Student: The target is a DUF2271 domain-containing protein from Moraxella, possibly just one domain of it: MKKIYTVLACLAYGLTALASTQAIAKTYPIYEGNQLYSLKISSVKSAPDGKKGLYVVDFDLLGWQGESMATHTYRVYCPTKTVRNISNGITRPARTAKQEDMQVWSGDYTLRYVVKAIC

The starting nanobody is: QVQLQESGGGLVQPGGSLRLSCAASGSIFSFAAMGWYRQAPGKQRELVAAIASDGELIYADSVKGRFTISRDNAKNTVYLQMNSLKPEDTAVYYCTAIEQETAKYYWGQGTQVTVSS

Predicted starting complex, target first:
Amino acid sequence: MKKIYTVLACLAYGLTALASTQAIAKTYPIYEGNQLYSLKISSVKSAPDGKKGLYVVDFDLLGWQGESMATHTYRVYCPTKTVRNISNGITRPARTAKQEDMQVWSGDYTLRYVVKAIC
Amino acid sequence: QVQLQESGGGLVQPGGSLRLSCAASGSIFSFAAMGWYRQAPGKQRELVAAIASDGELIYADSVKGRFTISRDNAKNTVYLQMNSLKPEDTAVYYCTAIEQETAKYYWGQGTQVTVSS
Repeated sequence: MKKIYTVLACLAYGLTALASTQAIAKTYPIYEGNQLYSLKISSVKSAPDGKKGLYVVDFDLLGWQGESMATHTYRVYCPTKTVRNISNGITRPARTAKQEDMQVWSGDYTLRYVVKAIC
Repeated sequence: QVQLQESGGGLVQPGGSLRLSCAASGSIFSFAAMGWYRQAPGKQRELVAAIASDGELIYADSVKGRFTISRDNAKNTVYLQMNSLKPEDTAVYYCTAIEQETAKYYWGQGTQVTVSS
């Protein structure tokens, strides 16, 4: 699996973005509530405060017919593999990706995948 | 164009086993996942098992411990070994593949699995 968009997103977010350097969508299957969704990473940007290894990540959940179910926004800190849900402008506690998956995502390989894909 | 060709369905007694195969045309490295869904009459299509491009395995709770998904990358083929089959497993089983760049689903034609005395 290639992580081309992760490298490009880090560079593009921290500097004046150049055309065609935006994140390439990456897709991963998630099983939740007896249904399979596609997790599609749609944006990876360096955090505005410039902290090294800290990113703001958007991902969408898509149903099997391509319907958009939700968009989630997380801050991801790669050195400790910790994540913080900041969707809808609400800031929640930071947790390890595994803790977030267990507590919010019913144990599904969700934020662990996001961390693996961008870190 | 992706084409998925399924084989291995049939009639089997409860407690029996079947092995489904799904051969993909084209490179499987363009897929985020390959796997199996099933649909019984009057029910919604539901996930059975999937294997992600990084090798992560996903199973529906109802089949965990009884079914095994595997992949042969050289043959662009995914397998579903179904053991300890129950009447509730009776369904049309569909192979699917999810394209990594677009999240588009591709589907096979389906193969019938029937578990009955």

Tutor: All the structures and binding outcomes here are computed from models of the interface, and none is measured.

Student: Numbering each chain sequentially, round one makes D54S+A103K in the nanobody's CDR2 and CDR3 loops. How does that affect the bound state?

Tutor: The starting design, our reference, has no reliable predicted placement on the target, so the old residues have no assignable partners. The bound state is predicted to be destabilised. The variant's placement is also uncertain, so no contact explains why.

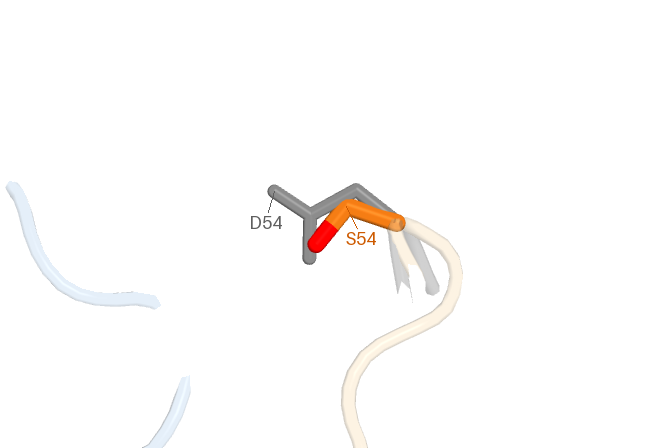
D54S, with the old binder overlaid on the new pose and no target residue near enough to draw; close-ups show old side chains in gray, new ones in orange and target residues in blue. In every panel, a dashed line is a polar contact in that particular model; the text counts only contacts that most of the models share.

Student: True or false: S53Y+D54P, both in CDR2, would boost affinity.

Tutor: False; predicted affinity goes down. Tyrosine adds bulk and proline restricts the backbone, but without a dependable pose I cannot say whether either matters.

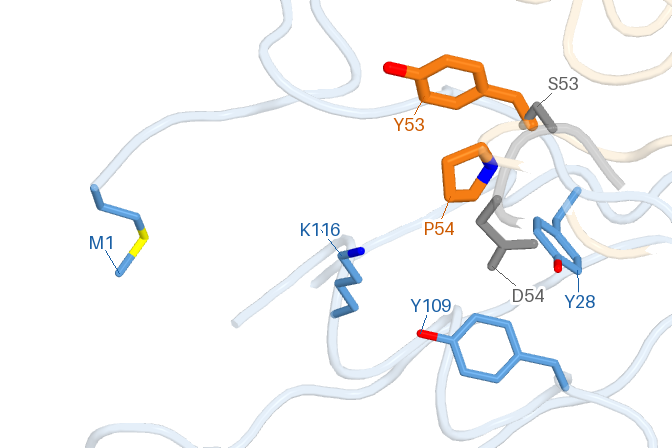
S53Y+D54P, shown with target M1, Y28, Y109 and K116.

Student: Does the I98V+Y105A variant, with smaller side chains in CDR3, lose affinity?

Tutor: Yes, the model expects a loss. Both changes remove surface that could be buried, though neither design sits reliably enough to show this.

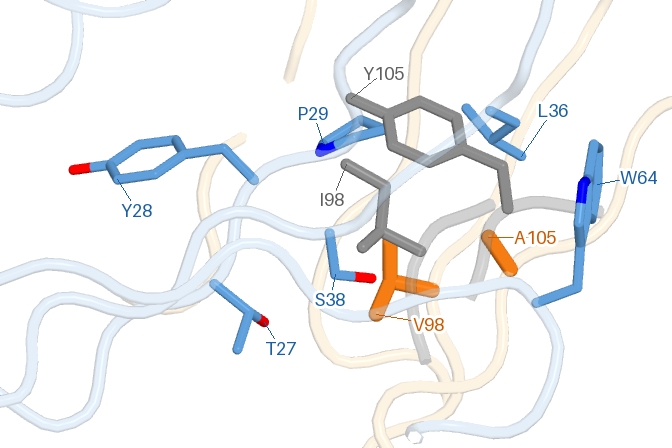
I98V+Y105A near target T27, Y28, P29, L36, S38 and W64, with the old binder overlaid on the new pose.

Student: A33L+E101I puts larger or less polar residues in CDR1 and CDR3. What is the impact on the bound state?

Tutor: It is modelled as less stable. The added hydrophobic surface finds no definite place on the target.

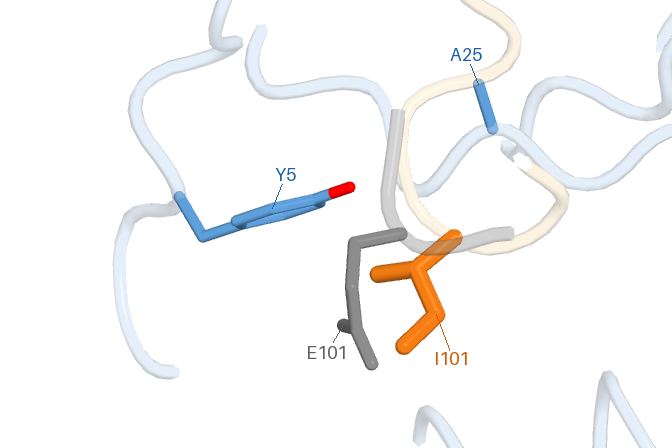
E101I near target Y5 and A25, with the old binder overlaid on the new pose.

Student: True or false: Q100E+A103S in CDR3 would raise affinity.

Tutor: False; computed affinity falls. The loop gains a negative charge and a hydroxyl, but no partner can be assigned to either.

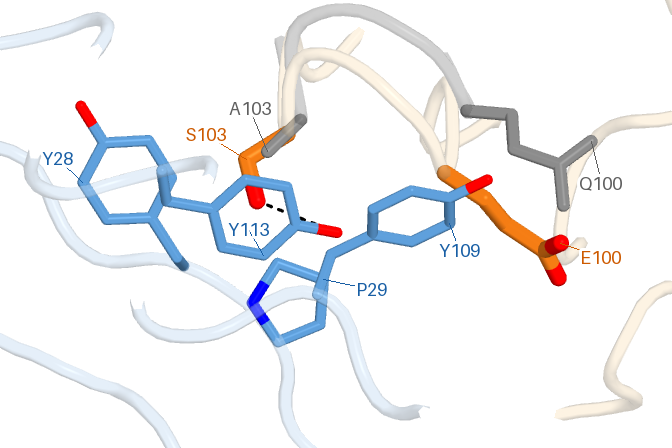
Q100E+A103S near target Y28, P29, Y109 and Y113, with the old binder overlaid on the new pose.

Student: Does I58L+A103S, pairing that serine with a CDR2 change, cost affinity?

Tutor: Yes, by prediction, and the pose stays unresolved. A103S appears in both this round and the previous one, but never alone, so it cannot take the blame.

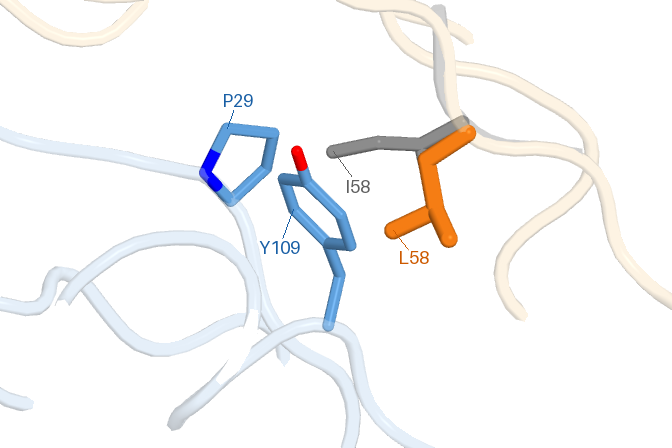
I58L near target P29 and Y109, with the old binder overlaid on the new pose.

Student: What does A32Y+Y59F, in CDR1 and CDR2, do to the bound state?

Tutor: It is predicted to destabilise it. One position gains a ring and the other loses a hydroxyl, with no trustworthy contacts to interpret.

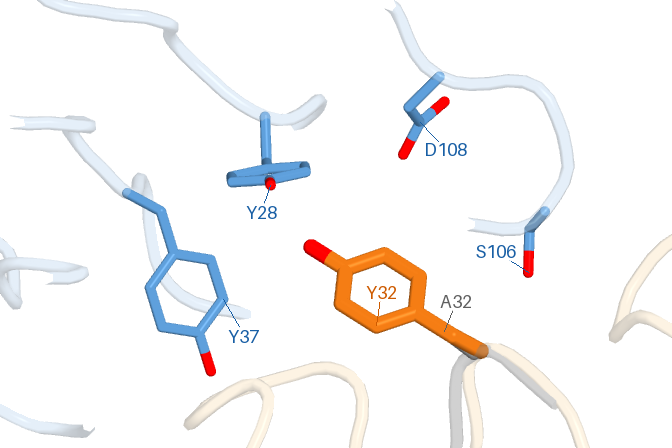
A32Y near target Y28, Y37, S106 and D108, with the old binder overlaid on the new pose.

Student: True or false: making those loops more polar with A33K+I58N would improve affinity.

Tutor: False; expected affinity drops. Polar groups need partners to repay the loss of surrounding water, but the uncertain placement leaves that explanation untested.

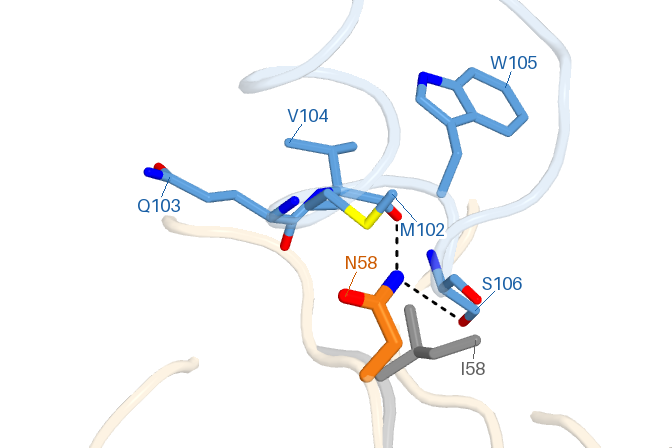
I58N near target M102, Q103, V104, W105 and S106, with the old binder overlaid on the new pose.

Student: Is affinity lost with D54F+I98V, an aromatic ring in CDR2 and a shorter side chain in CDR3?

Tutor: Yes, in the model it is. The nanobody still settles nowhere in particular, so the cause is unclear.

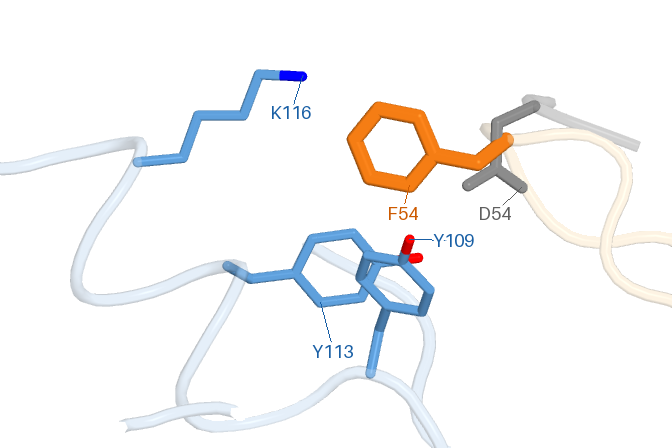
D54F near target Y109, Y113 and K116, with the old binder overlaid on the new pose.

Student: D54I+Y105L places aliphatic residues in CDR2 and CDR3. How does the bound state respond?

Tutor: It is computed to be less stable, again without a credible pose. Every replacement of D54 so far has fared worse, though always alongside another change.

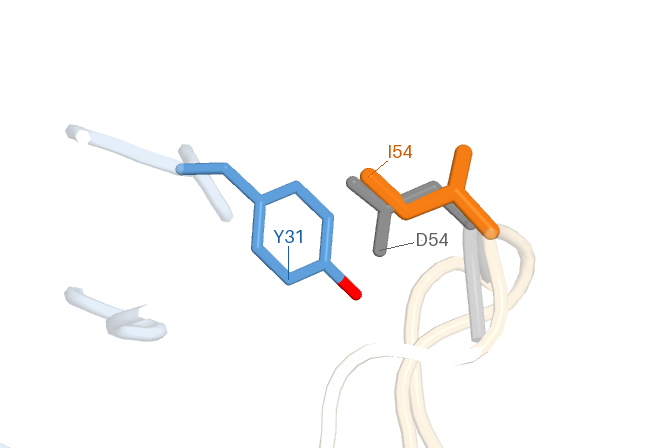
D54I near target Y31, with the old binder overlaid on the new pose.

Student: True or false: A33I+Q100Y, enlarging residues in CDR1 and CDR3, would boost affinity.

Tutor: False; predicted affinity declines. The extra bulk yields no dependable contacts, and the starting design remains the reference.

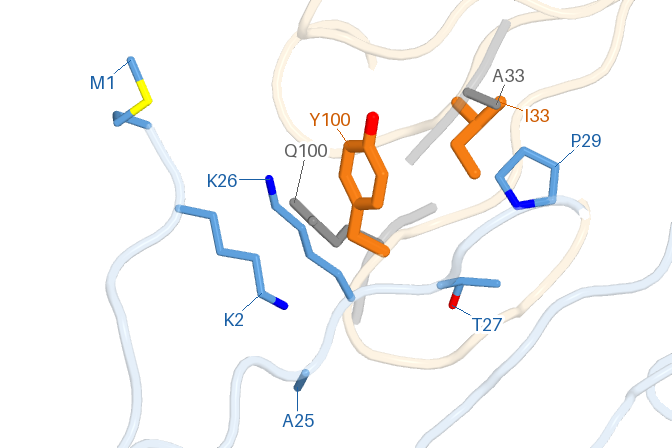
A33I+Q100Y, shown with target M1, K2, A25, K26, T27 and P29.

Student: Does K104R+Y105F, at neighbouring CDR3 positions that also lack known partners, lose affinity?

Tutor: No, it makes a large predicted gain and becomes the reference. There is now a credible pose, in which the binder's F105 rests against target L36, Y37, G63 and W64, while its R104 has no consistent partner. A ring without a hydroxyl plausibly suits that largely hydrophobic patch. Still, the changes come together, and arginine could help indirectly.

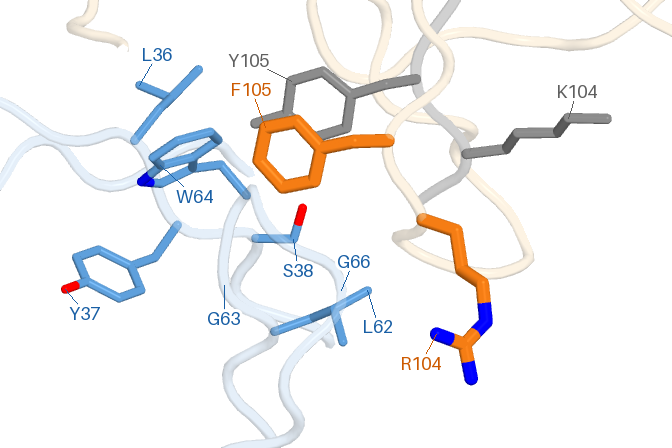
K104R+Y105F, shown with target L36, Y37, S38, L62, G63, W64 and G66.

Student: Next is A32S+A52L. The binder's A32 in CDR1 touches target T27, and its A52 in CDR2 lies against target Y28 and P29. What happens to the bound state?

Tutor: It is predicted to be destabilised, so the reference stays. S32 now meets target P29, and L52 keeps alanine's partners. Binder Q100 trades side-on contact with target T27 for a backbone hydrogen bond and reaches target K26, while binder A103 meets target L62. However, binder I58 loses target P29, and the binder's framework Y37 loses target L36. Leucine may be too bulky for a spot that alanine already fills, nudging the whole interface.

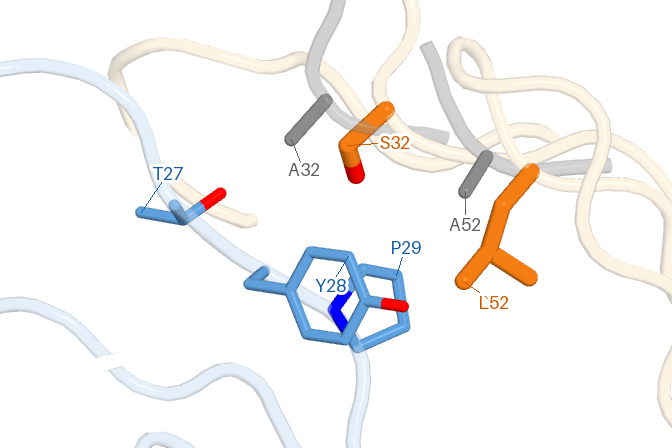
A32S+A52L, shown with target T27, Y28 and P29.

Student: Now A32S+A103G. Binder A32 touches target T27, while binder A103 contacts target T27 and K40 and hydrogen-bonds through its backbone to target S38. True or false: affinity rises.

Tutor: True, predicted affinity rises sharply, and this becomes the reference. S32 only grazes target T27, Y28 and P29, and G103 keeps just the bond to target S38. Binder Q100 again shifts to a backbone bond with target T27 and contact with K26, and binder Y37 again leaves target L36. Binder R104 now lies against target Q65.

Glycine may let CDR3 settle more comfortably, since it has no side chain and allows more backbone angles. The Q100 shift accompanies A32S both times, hinting that serine contributes too, but neither change is tested alone.

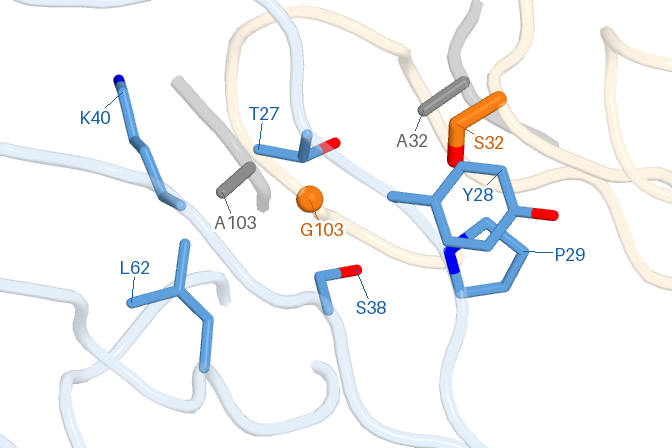
A32S+A103G, shown with target T27, Y28, P29, S38, K40 and L62.

Student: Binder A52 still sits against target Y28 and P29, and the backbone of binder E101 hydrogen-bonds to target K40. Does A52N+E101K lose affinity?

Tutor: Yes, the prediction is a loss. N52 only brushes target Y28 and P29, and K101 makes faint contact with target A25, T27 and K40, without the hydrogen bond. Binder D54 also loses its packing and hydrogen bond with target Y28 and its salt bridge to target K116. Asparagine, like leucine, may be too large at 52, and a positive charge near target K40 may be repelled. Either could account for the result.

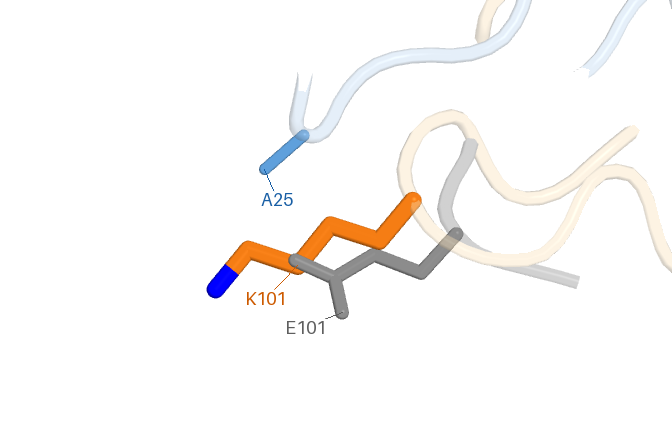
E101K, shown with target A25.

Student: Consider I58L+G103S. Binder I58 nestles against target Y31 and L36, and G103 has its backbone bond to target S38. How is the bound state affected?

Tutor: It is strongly destabilised in the model, and the pose is no longer reliable. Serine may crowd or stiffen the loop where glycine fits, or leucine's different branching may spoil the fit against target Y31 and L36. The two effects cannot be separated.

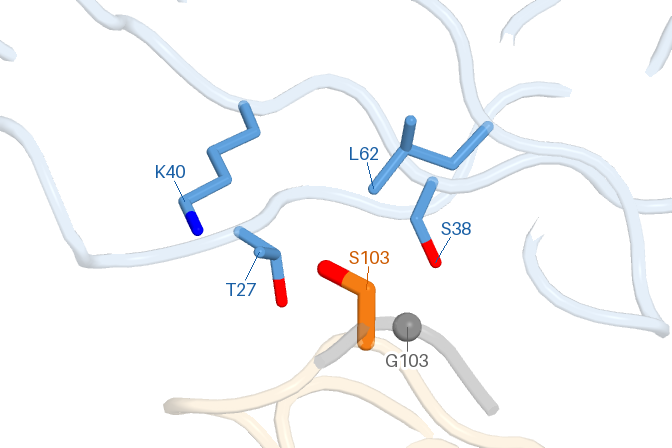
G103S, shown with target T27, S38, K40 and L62.

Student: Binder Y59 only skims target Y31, and binder E99 only skims target T27. True or false: Y59F+E99F would boost affinity.

Tutor: False; predicted affinity stays about level, and the reference is kept. Both phenylalanines touch the same partners just as lightly, so they probably bury little new surface. The binder's D54 salt bridge to target K116 and its G103 bond to target S38 disappear, which suggests that neither is indispensable.

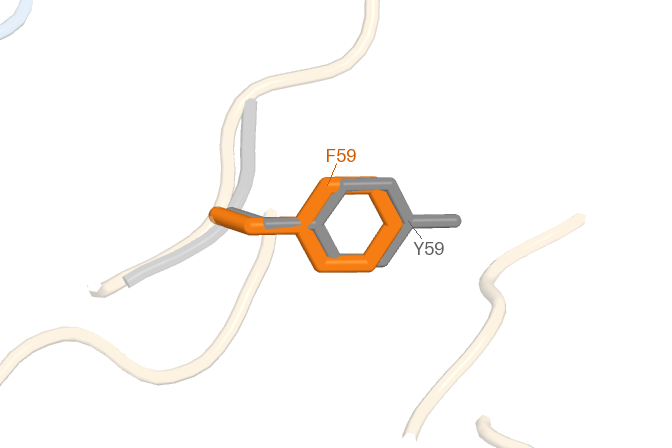
Y59F, with no target residue near enough to draw.

Student: Binder Q100 lies along target K26 and hydrogen-bonds through its backbone to T27. Binder F105 contacts target L36 and W64 and pairs backbones with W64. Does Q100R+F105R lose affinity?

Tutor: Yes, the predicted loss is large, and the variant has no convincing placement. Arginine at 105 would put a charge against hydrophobic side chains, and at 100 it would bring a positive charge near target K26. Both are plausible causes, but the pairing leaves their shares unknown.

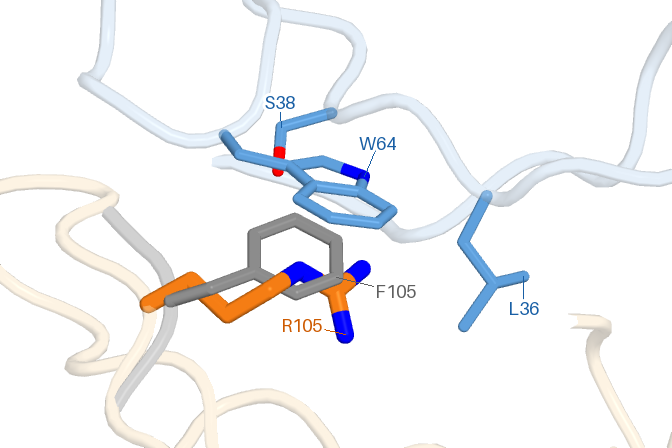
F105R near target L36, S38 and W64, with the variant overlaid on the earlier design's pose.

Student: What is the impact of I98L+F105Y on the bound state? Binder I98 lightly touches target P29, L36 and S38, and F105 has those contacts with target L36 and W64.

Tutor: It is predicted to be greatly destabilised. Yet L98 presses against target Y28, P29 and S38, and Y105 keeps phenylalanine's contacts while adding a hydrogen bond to the backbone of target Y37. Binder S32 gains hydrogen bonds to target T27, and the binder's own Y37 regains target L36. Meanwhile, binder G103 loses its bond to target S38, and binder R104 its packing against target Q65.

The contacts alone do not explain so large a drop. Leucine or the added hydroxyl may push CDR3 out of its preferred position, so extra contacts need not mean a better fit.

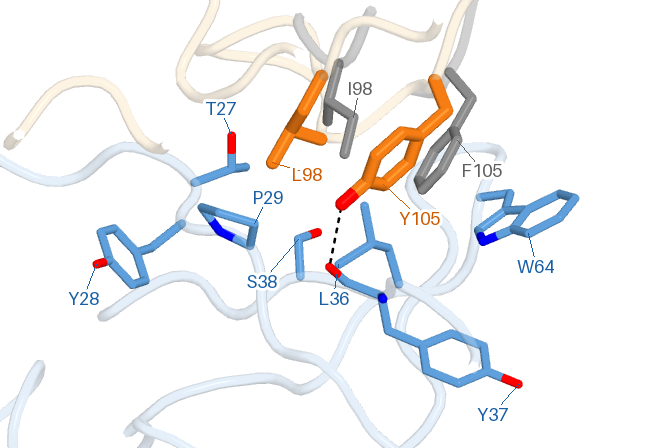
I98L+F105Y, shown with target T27, Y28, P29, L36, Y37, S38 and W64.

Student: Which design is best overall?

Tutor: The one carrying A32S+A103G+K104R+Y105F. It is predicted to bind far better than the start, although its modelled interface is only moderately certain. Its sequence is: QVQLQESGGGLVQPGGSLRLSCAASGSIFSFSAMGWYRQAPGKQRELVAAIASDGELIYADSVKGRFTISRDNAKNTVYLQMNSLKPEDTAVYYCTAIEQETGRFYWGQGTQVTVSS

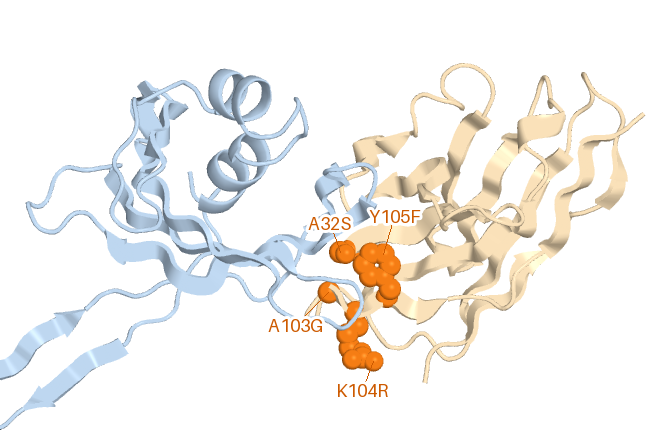
The whole final complex, with the target in pale blue, the binder in pale orange and side chains that differ from the start as orange spheres.

Student: What does this target want from a binder?

Tutor: The predictions favor hydrophobic cover for target L36 and W64. The binder supplies it with F105, supported by framework Y37 and W107 against target W64, and by L47 and I58 against target Y31 and L36. They also favor small side chains facing target Y28 and P29: binder A52 meets both, and A33 meets P29. Nearby, binder D54 hydrogen-bonds to target Y28 and pairs with K116, though that salt bridge seems dispensable.

Much of the rest relies on the binder's backbone, which bonds from Q100 to target T27, E101 to K40, G103 to S38, F105 to W64 and R45 to Q35. The favored CDR3 has glycine at 103 and arginine at 104, which hydrogen-bonds to target Q65, accompanied by serine at 32 in CDR1. Binder positions 59 and 99 appear tolerant.

The predictions argue against enlarging binder position 52 or 103, placing positive charge at 100 or 101 near the target's lysines, and replacing F105 with a charged or more polar residue. Even isoleucine-to-leucine swaps at 58 and 98 deserve caution. Because every change comes in a pair, these preferences remain inferences about individual positions.